The target is a CheY-like chemotaxis protein from Parvularcula, possibly a single domain of the full protein.

Target sequence: MNPLAYFASNDSGFPAFGSSADEPADLTALRGKRVLLVEDEALVAMELELAIENVGAEVIGPASTLARAEEATRAERIDAAILDINLNGQDVFPVADYLVARGIPFVFQTGHGQRRDLVERYPDVPICKKPQPSSAVLQALGEVVRRRSQPS

Starting minibinder: PDVERLLELLEAGTREARREFDLRVLEAIRRGEVSREELERESRPIGDSDAKLREIFEVLKRKHEENQ

The two are predicted to dock like this:
């Protein structure tokens, strides 16, 4: 494990200003957005939080339980979300259903073997298979956020 | 890591304190003061995120004390 590479492994997003010429439009779409992060593995949540802030977005959460995630949906304005499919043995589907009903774009993170149920239940929601770099997860989220703002 | 500051952040319980706590934990890993594997092994998964952060804090505190 290389902790120095963690902060530097996001090739599209150093904290220093001035390196945005190669930043994808998908990451730019996240600037200023409030992103709900639902993840029960604390170190994964910490990594994603840093990556979200590095692209100029604000983190809501991280929420490590279904109950905390549901509280966040009631208490906060949410522009986008990243949902881990498995919250310590709880399904995230009540939160996902809430986001669909409100038209809030989001992506799933999933481990091996869960993709068919997600595709059938949420056909328009991208699924990020673990392991993936945080930058790839954010790019997928930015894509759905950008498509939402360009409905035609 | 600055154990006293980590404890202050954990007890504050605000979103900004949580964010700073997380950044300081990741910095400690980046600097080699503790490994990710060590934190994962010694901080048990718990369904409450606040309890999980406190377990991470206890690992860092013990590691700091061992290095005194």
């Amino acid at each position: 494990m290389n902790p120095l590479a963690y902060f530097a492994s996001n090739d599209s997003g150093f904290p220093a200003f001035g390196s945005s010429a190669d930043e994808p439009a998908d990451l730019t779409a996240l600037r200023g957005k409030r992103v709900l992060l639902v993840e029960d593995e604390a170190l994964v949540a910490m990594e994603l939080e840093l990556a979200i802030e590095n692209v100029g977005a604000e983190v809501i959460g991280p929420a490590s339980t279904l109950a905390r995630a549901e509280e966040a949906t009631r208490a906060e304005r949410i522009d986008a979300a990243i949902l881990d499919i498995n919250l310590n043995g709880q399904d995230v589907f009540p939160v996902a259903d809430y986001l669909v009903a409100r038209g809030i774009p989001f992506v799933f993170q999933t481990g091996h073997g869960q993709r068919r149920d997600l595709v059938e239940r949420y056909p328009d929601v991208p699924i990020c298979k673990k392991p993936q770099p945080s930058s790839a997860v954010l790019q997928a989220l930015g894509e759905v956020v950008r498509r939402r703002s360009q409905p035609s | 890591p600055d154990v006293e500051r980590l404890l202050e952040l954990l007890e504050a319980g605000t979103r900004e304190a949580r964010r700073e706590f997380d950044l300081r934990v990741l910095e400690a890993i980046r600097r080699g003061e503790v490994s990710r594997e060590e934190l994962e092994r010694e901080s048990r998964p718990i369904g409450d995120s606040d309890a999980k952060l406190r377990e991470i804090f206890e690992v860092l505190k013990r590691k700091h004390e061992e290095n005194q």

Every structure and outcome here comes from computation, and no affinity has been measured.

Trial 1 makes two substitutions in the binder, R30Y in helix 2 and L39S in helix 3. If they go ahead, the starting design is predicted to remain the better binder of the target. One replaces a positive charge with an aromatic ring, and the other replaces a hydrophobic side chain with a small polar one. Neither design settles into a reliable position on the target, so there are no contacts to explain the difference. The starting design stays as the incumbent, the best design so far and the one on which the next trial is built.

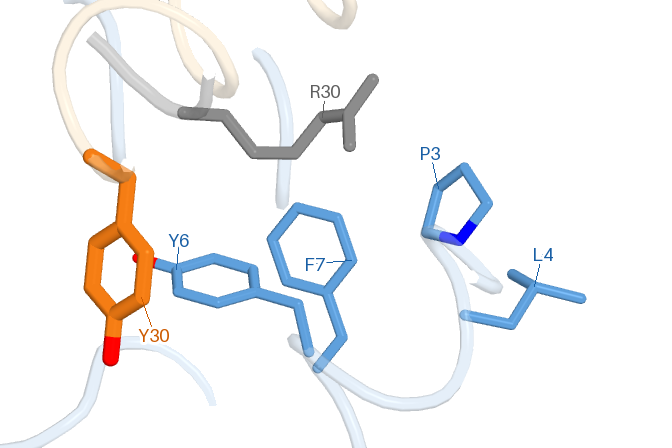
R30Y near target P3, L4, Y6 and F7, with the old side chain in gray, the new one in orange and target residues in blue. In every panel, a dashed line is a polar contact in that particular model; a bond that most other predictions lack is treated as absent in the text.

Trial 2 tests R30L alone. Its predicted affinity class is essentially unaltered. Leucine removes the charge from this helix 2 position and offers a hydrophobic surface instead, but the placement of the binder remains uncertain. The incumbent is kept.

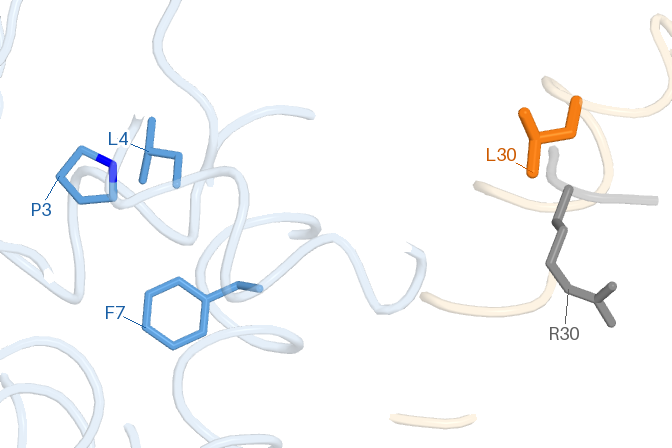
R30L with target P3, L4 and F7.

Trial 3 tries R18Y, also in binder helix 2. The variant is expected to bind the target less well. An aromatic ring can help when it has a surface to lie against, but no dependable docking emerges with either arginine or tyrosine. The cause of the decline is unclear, and R18 stays.

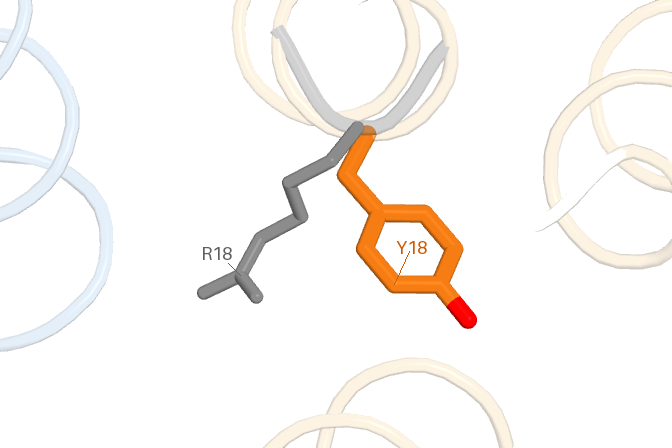
R18Y, with the old binder overlaid on the new pose and no target residue close enough to draw.

Trial 4 combines R18D with D50E in binder helix 4. With these in place, the incumbent is still predicted to be the better binder. The first reverses a charge, while the second lengthens an acidic side chain by one carbon. Both replacements of R18 have now appeared in poorer designs, but this one has a partner and no trustworthy pose, so we cannot assign the blame. The pair is dropped.

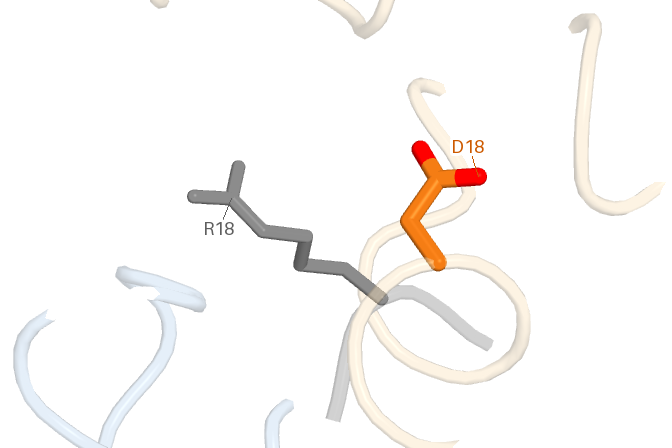
R18D, with the old binder superimposed on the new pose and no target residue in drawing range.

Trial 5 makes R36Q in binder helix 3. Predicted affinity is compromised. Glutamine can still form hydrogen bonds, but it gives up the charge and some of the reach of arginine. With the binding geometry unresolved in both designs, we cannot tie that loss to a particular target residue. R36 is retained.

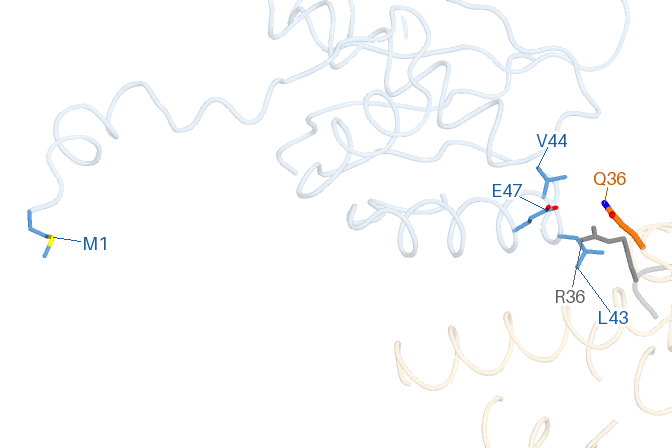
R36Q with target M1, L43, V44 and E47.

Trial 6 pairs R15K in binder helix 2 with E37D in helix 3. The variant is modelled to bind about as well as the incumbent. Both substitutions preserve charge and shorten the side chain, and these conservative changes leave the binder without a well-defined site. Neither is carried forward.

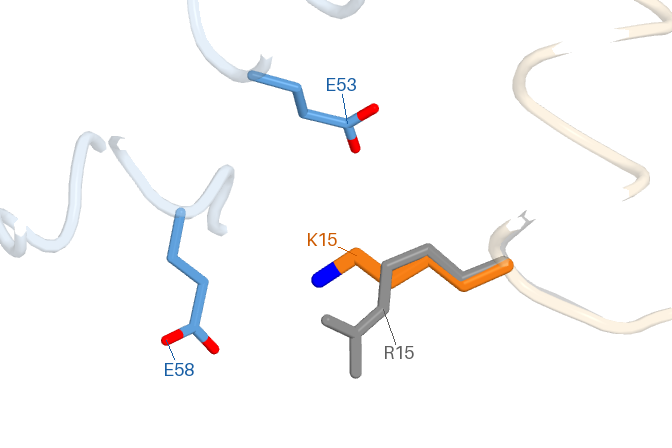
R15K with target E53 and E58, the old binder overlaid on the new pose.

Trial 7 introduces L7R in binder helix 1 and D22R in helix 2. If they go ahead, the incumbent is predicted to be outperformed. A credible pose now appears. Binder R22 lies against target M46, E49 and L50 and forms salt bridges with target E49 and E53, whereas binder R7 has no consistent contact with the target.

Notice how well arginine suits this stretch of target helix. Its hydrocarbon stem can rest on methionine and leucine while its positive tip reaches the glutamates, which would tend to repel the original aspartate. D22R is therefore the likelier source of the gain, although the trial does not separate it from L7R. Both enter the new incumbent.

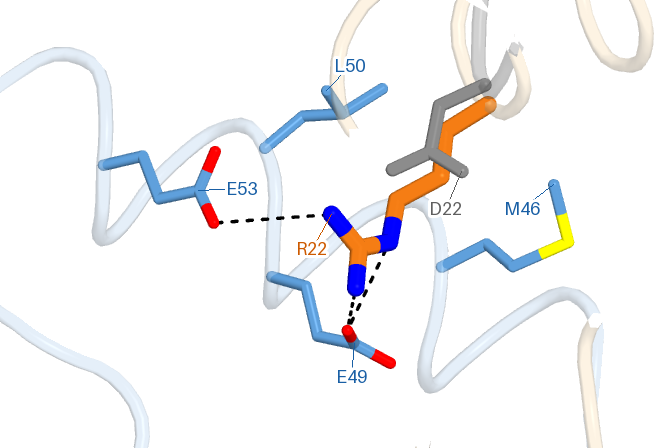
D22R with target M46, E49, L50 and E53, the old binder superimposed on the new pose.

Trial 8 combines L23I in binder helix 2 with H64D in helix 4. The expected affinity class is unchanged. Leucine at binder position 23 rests against target L50, and its isomer isoleucine does the same. Binder position 64 makes no lasting contact as either histidine or aspartate. An interface so little altered fits the even result, and the incumbent stays.

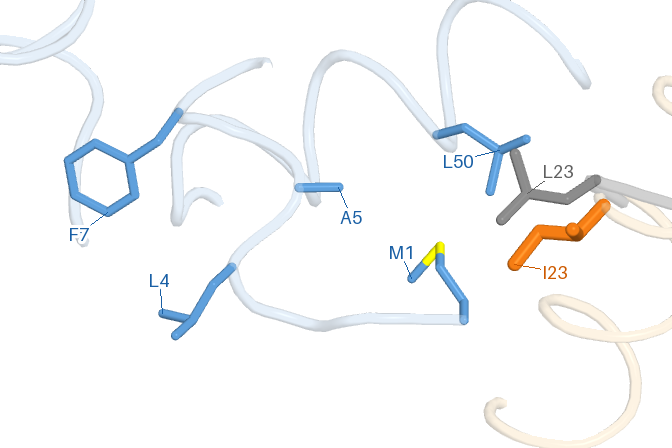
L23I with target M1, L4, A5, F7 and L50.

Trial 9 makes E27R in binder helix 2 and P45V in the loop between helices 3 and 4. The variant is predicted to bind about equally well. Binder position 27 does not engage the target with either charge. Binder P45 only grazes target S64, and valine gives up that marginal contact. Compare trial 7: exchanging an acid for arginine seems to be useful only where the new side chain finds partners. Neither substitution is kept.

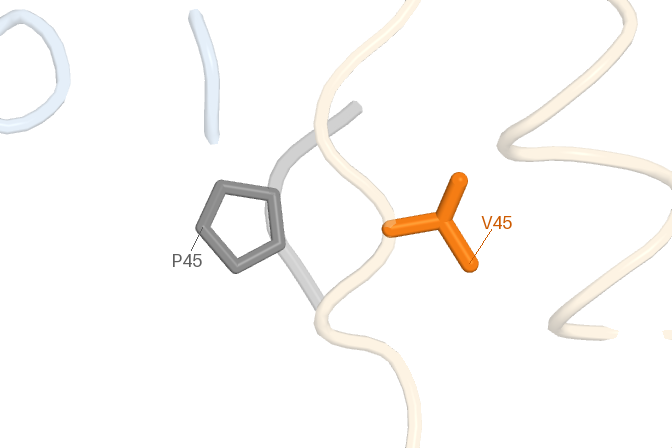
P45V, with the old binder overlaid on the new pose and no target residue near enough to show.

Trial 10 brings back L23I, this time with I46A in the binder loop. With this pair, the variant is predicted to outperform the incumbent. Binder I23 again preserves the contact with target L50. In the loop, binder I46 only brushes target S64, while A46 makes a hydrogen bond to that serine through its backbone.

A smaller side chain plausibly lets the main chain approach the target more closely. Since L23I was part of a neutral pair in trial 8, suspicion falls on I46A, but it has not been tested alone. Both substitutions are carried forward.

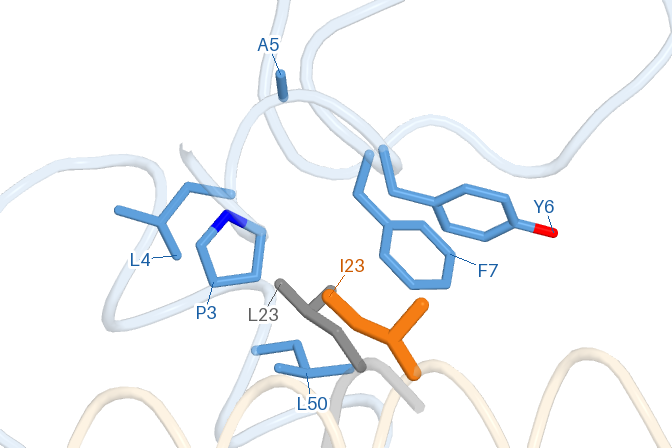
L23I with target P3, L4, A5, Y6, F7 and L50.

Trial 11 tests R31P in binder helix 2. Predicted affinity is severely compromised. Binder R31 has no regular contact with the target, yet with proline in its place the binder no longer docks reliably. Proline lacks the backbone NH needed for helical hydrogen bonding, so it probably distorts the helix that presents R22 and I23. A position can matter to the interface without touching it. The substitution is rejected.

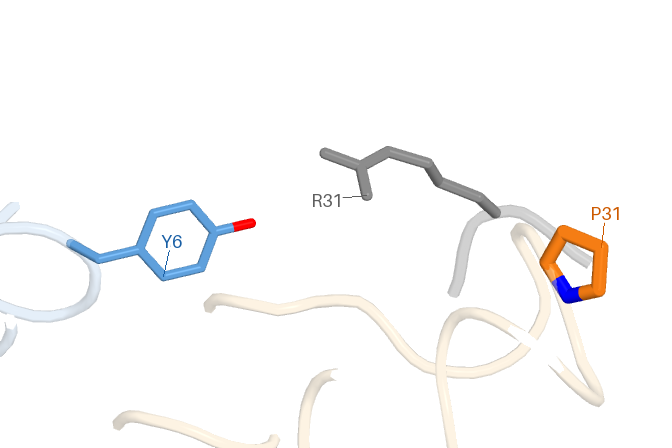
R31P with target Y6, the variant overlaid on the earlier design's pose.

Trial 12 makes I23R and A46Y in the binder. The variant is expected to bind the target far more weakly. Where binder I23 sits firmly against target L50, arginine hardly reaches it. Binder Y46 makes only glancing contact with target S64, and the backbone hydrogen bond made by alanine disappears. Elsewhere, binder R19 loses its hydrogen bond to target N54.

Position 23 appears to prefer a compact hydrophobic side chain, as leucine and isoleucine both provide. At position 46, isoleucine and tyrosine both lack the hydrogen bond, which supports the idea that bulk holds the loop away. We cannot tell how the damage divides between the substitutions, and both are discarded.

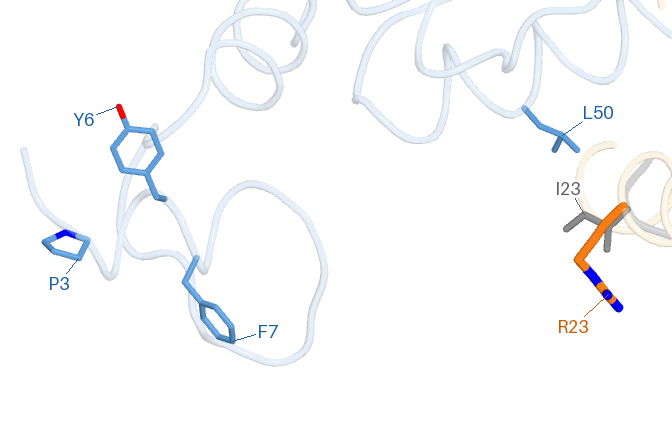
I23R with target P3, Y6, F7 and L50.

Trial 13 combines R19K and R22D in binder helix 2. If they go ahead, the incumbent is predicted to be by far the better binder. In the incumbent, R19 leans on target L50, forms a salt bridge with target E53 and hydrogen bonds to target N54. Binder R22 covers target M46, E49 and L50 and pairs its charge with E49. The variant has no dependable pose at all.

Lysine keeps the positive charge but lacks the broad hydrogen-bonding head of arginine, and aspartate puts a negative charge back beside the target's glutamates. The charge reversal is the more obvious culprit, especially as this variant still carries R7 from trial 7, but R19K may contribute. R19 and R22 both stay.

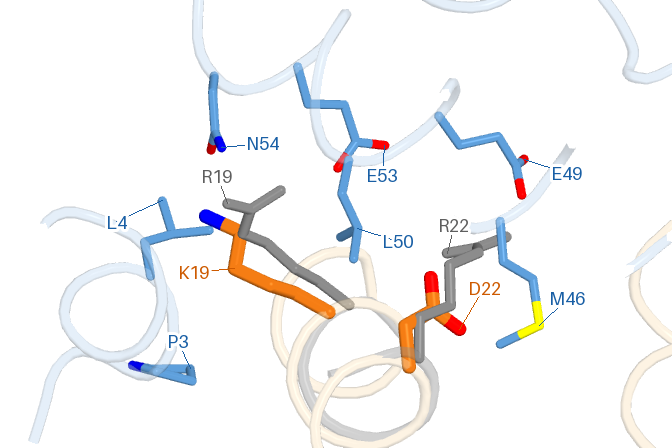
R22D and R19K with target P3, L4, M46, E49, L50, E53 and N54, the variant superimposed on the earlier design's pose.

Trial 14 pairs L26I in binder helix 2 with K52R in helix 4. The computed affinity class is compromised. Binder L26 lies against target E47, and isoleucine keeps that contact while adding target M46. Binder K52 rests on target A42, and arginine does likewise while adding a hydrogen bond to the backbone of target D40. These additions do not explain the decline, and they remind us that a longer list of contacts need not mean a better design. The incumbent is kept.

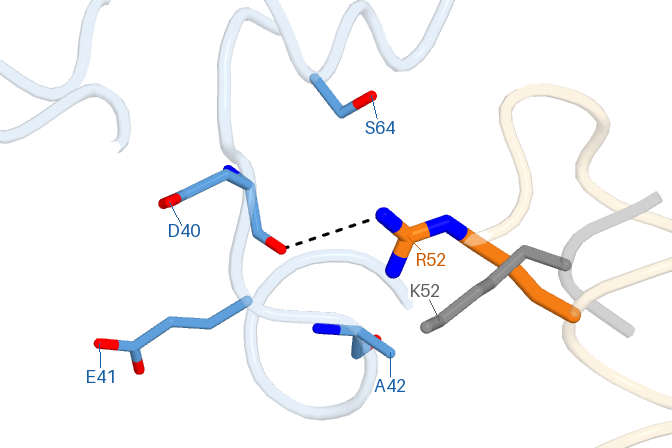
K52R with target D40, E41, A42 and S64.

Trial 15 tries G47A in the binder loop. The variant is predicted to bind about as well as the incumbent. Glycine lightly touches target S64 and R68, while alanine retains only the light touch on R68. The loop seems to accommodate a methyl group without profiting from it, so G47 remains.

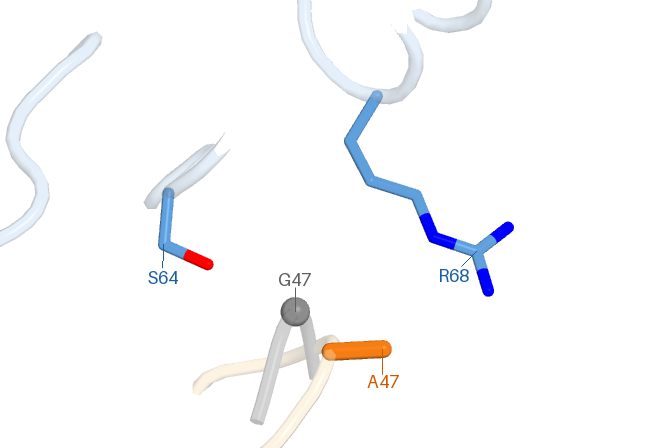
G47A with target S64 and R68.

Trial 16 makes L53A in binder helix 4. With this substitution, the variant is predicted to outperform the incumbent. Binder L53 only skims target M46, and alanine makes no sustained contact. Binder E40 also loses its packing against target L43. The contacts therefore do not account for the gain, although L53A is the only substitution and can take the credit. Perhaps the smaller, helix-favoring residue lets the binder's helices settle more comfortably. This variant becomes the incumbent.

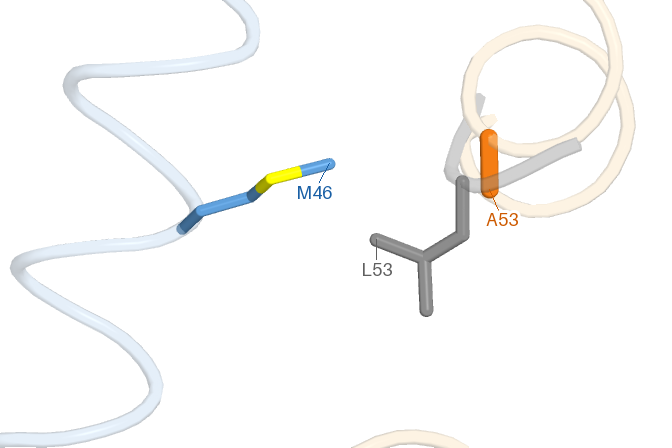
L53A with target M46.

Trial 17 combines E55A and F57Y, both in binder helix 4. Predicted affinity is improved. Neither position holds a contact with the target before or after, and the changes show up elsewhere. Binder F21 now packs against target M46, while binder E40 meets target E41 and hydrogen bonds to the backbone of target A42.

The effect is presumably indirect. Removing a negative charge may help near an acidic target surface, and the added tyrosine hydroxyl may adjust how the binder's helices fit together. The trial cannot distinguish these possibilities, and both substitutions are kept.

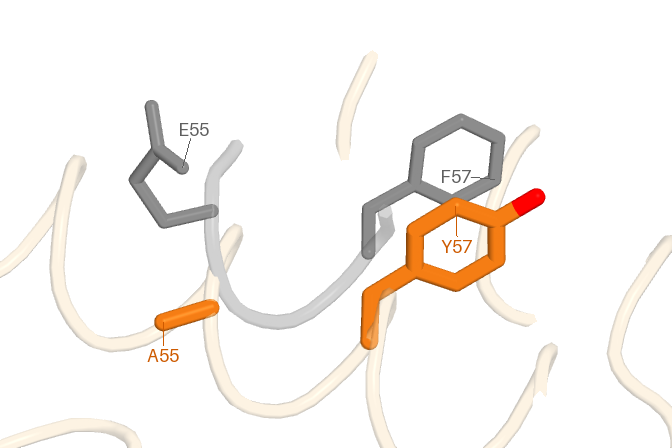
E55A and F57Y, with no target residue close enough to draw.

The design from trial 17 is the best overall. It carries L7R, D22R, L23I, I46A, L53A, E55A and F57Y, has a confidently modelled interface, and is predicted to bind far better than the starting design.

Final minibinder: PDVERLRELLEAGTREARREFRIRVLEAIRRGEVSREELERESRPAGDSDAKARAIYEVLKRKHEENQ

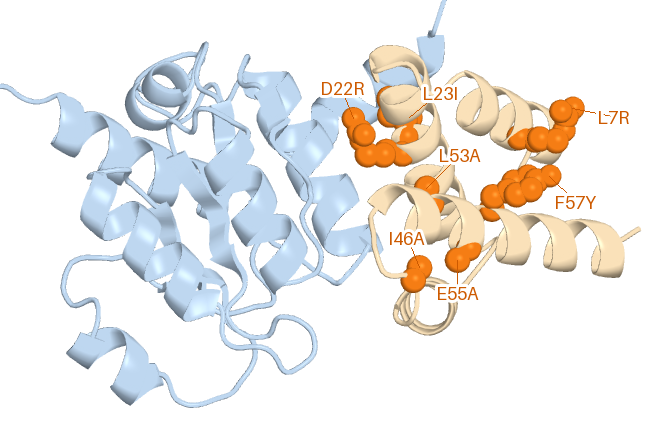
The whole final complex, with the target in pale blue, the binder in pale orange and side chains that differ from the start as orange spheres.

For this target, the predictions favor a binder that covers the hydrophobic residues L43, M46 and L50 and brings positive charge to the neighboring glutamates. Binder helix 2 does much of this work. Arginines at binder positions 19 and 22 serve both purposes, with R19 engaging target L50, E53 and N54, and R22 engaging target M46, E49, L50 and E53. Binder position 23 suits isoleucine or leucine against target L50. Binder F21 and V25 cover target M46, L26 lies against target E47, and I29 meets target L43, although of these four only L26 is varied in the trials.

From binder helix 3, R36, L39 and E40 also surround target L43. R36 forms a salt bridge with target E47, which offers a possible reason, in hindsight, for the cost of glutamine in trial 5. Binder E40 hydrogen bonds to the backbone of target A42, L43 and V44, despite lying near the like charge of target E41.

In the binder loop, the predictions favor small residues at positions 46 and 47, and in the final model it is G47 whose backbone hydrogen bonds to target S64. Binder D48 pairs with target R68, S49 rests on target P62, and K52 lies against target A42 and S64 while hydrogen bonding to the backbone of target D40. Alanine is preferred to leucine at binder position 53.

The predictions argue against proline within binder helix 2. With the caution that each was tested alongside another substitution, they also argue against an acid at binder position 22, arginine at position 23 and a bulky side chain at position 46.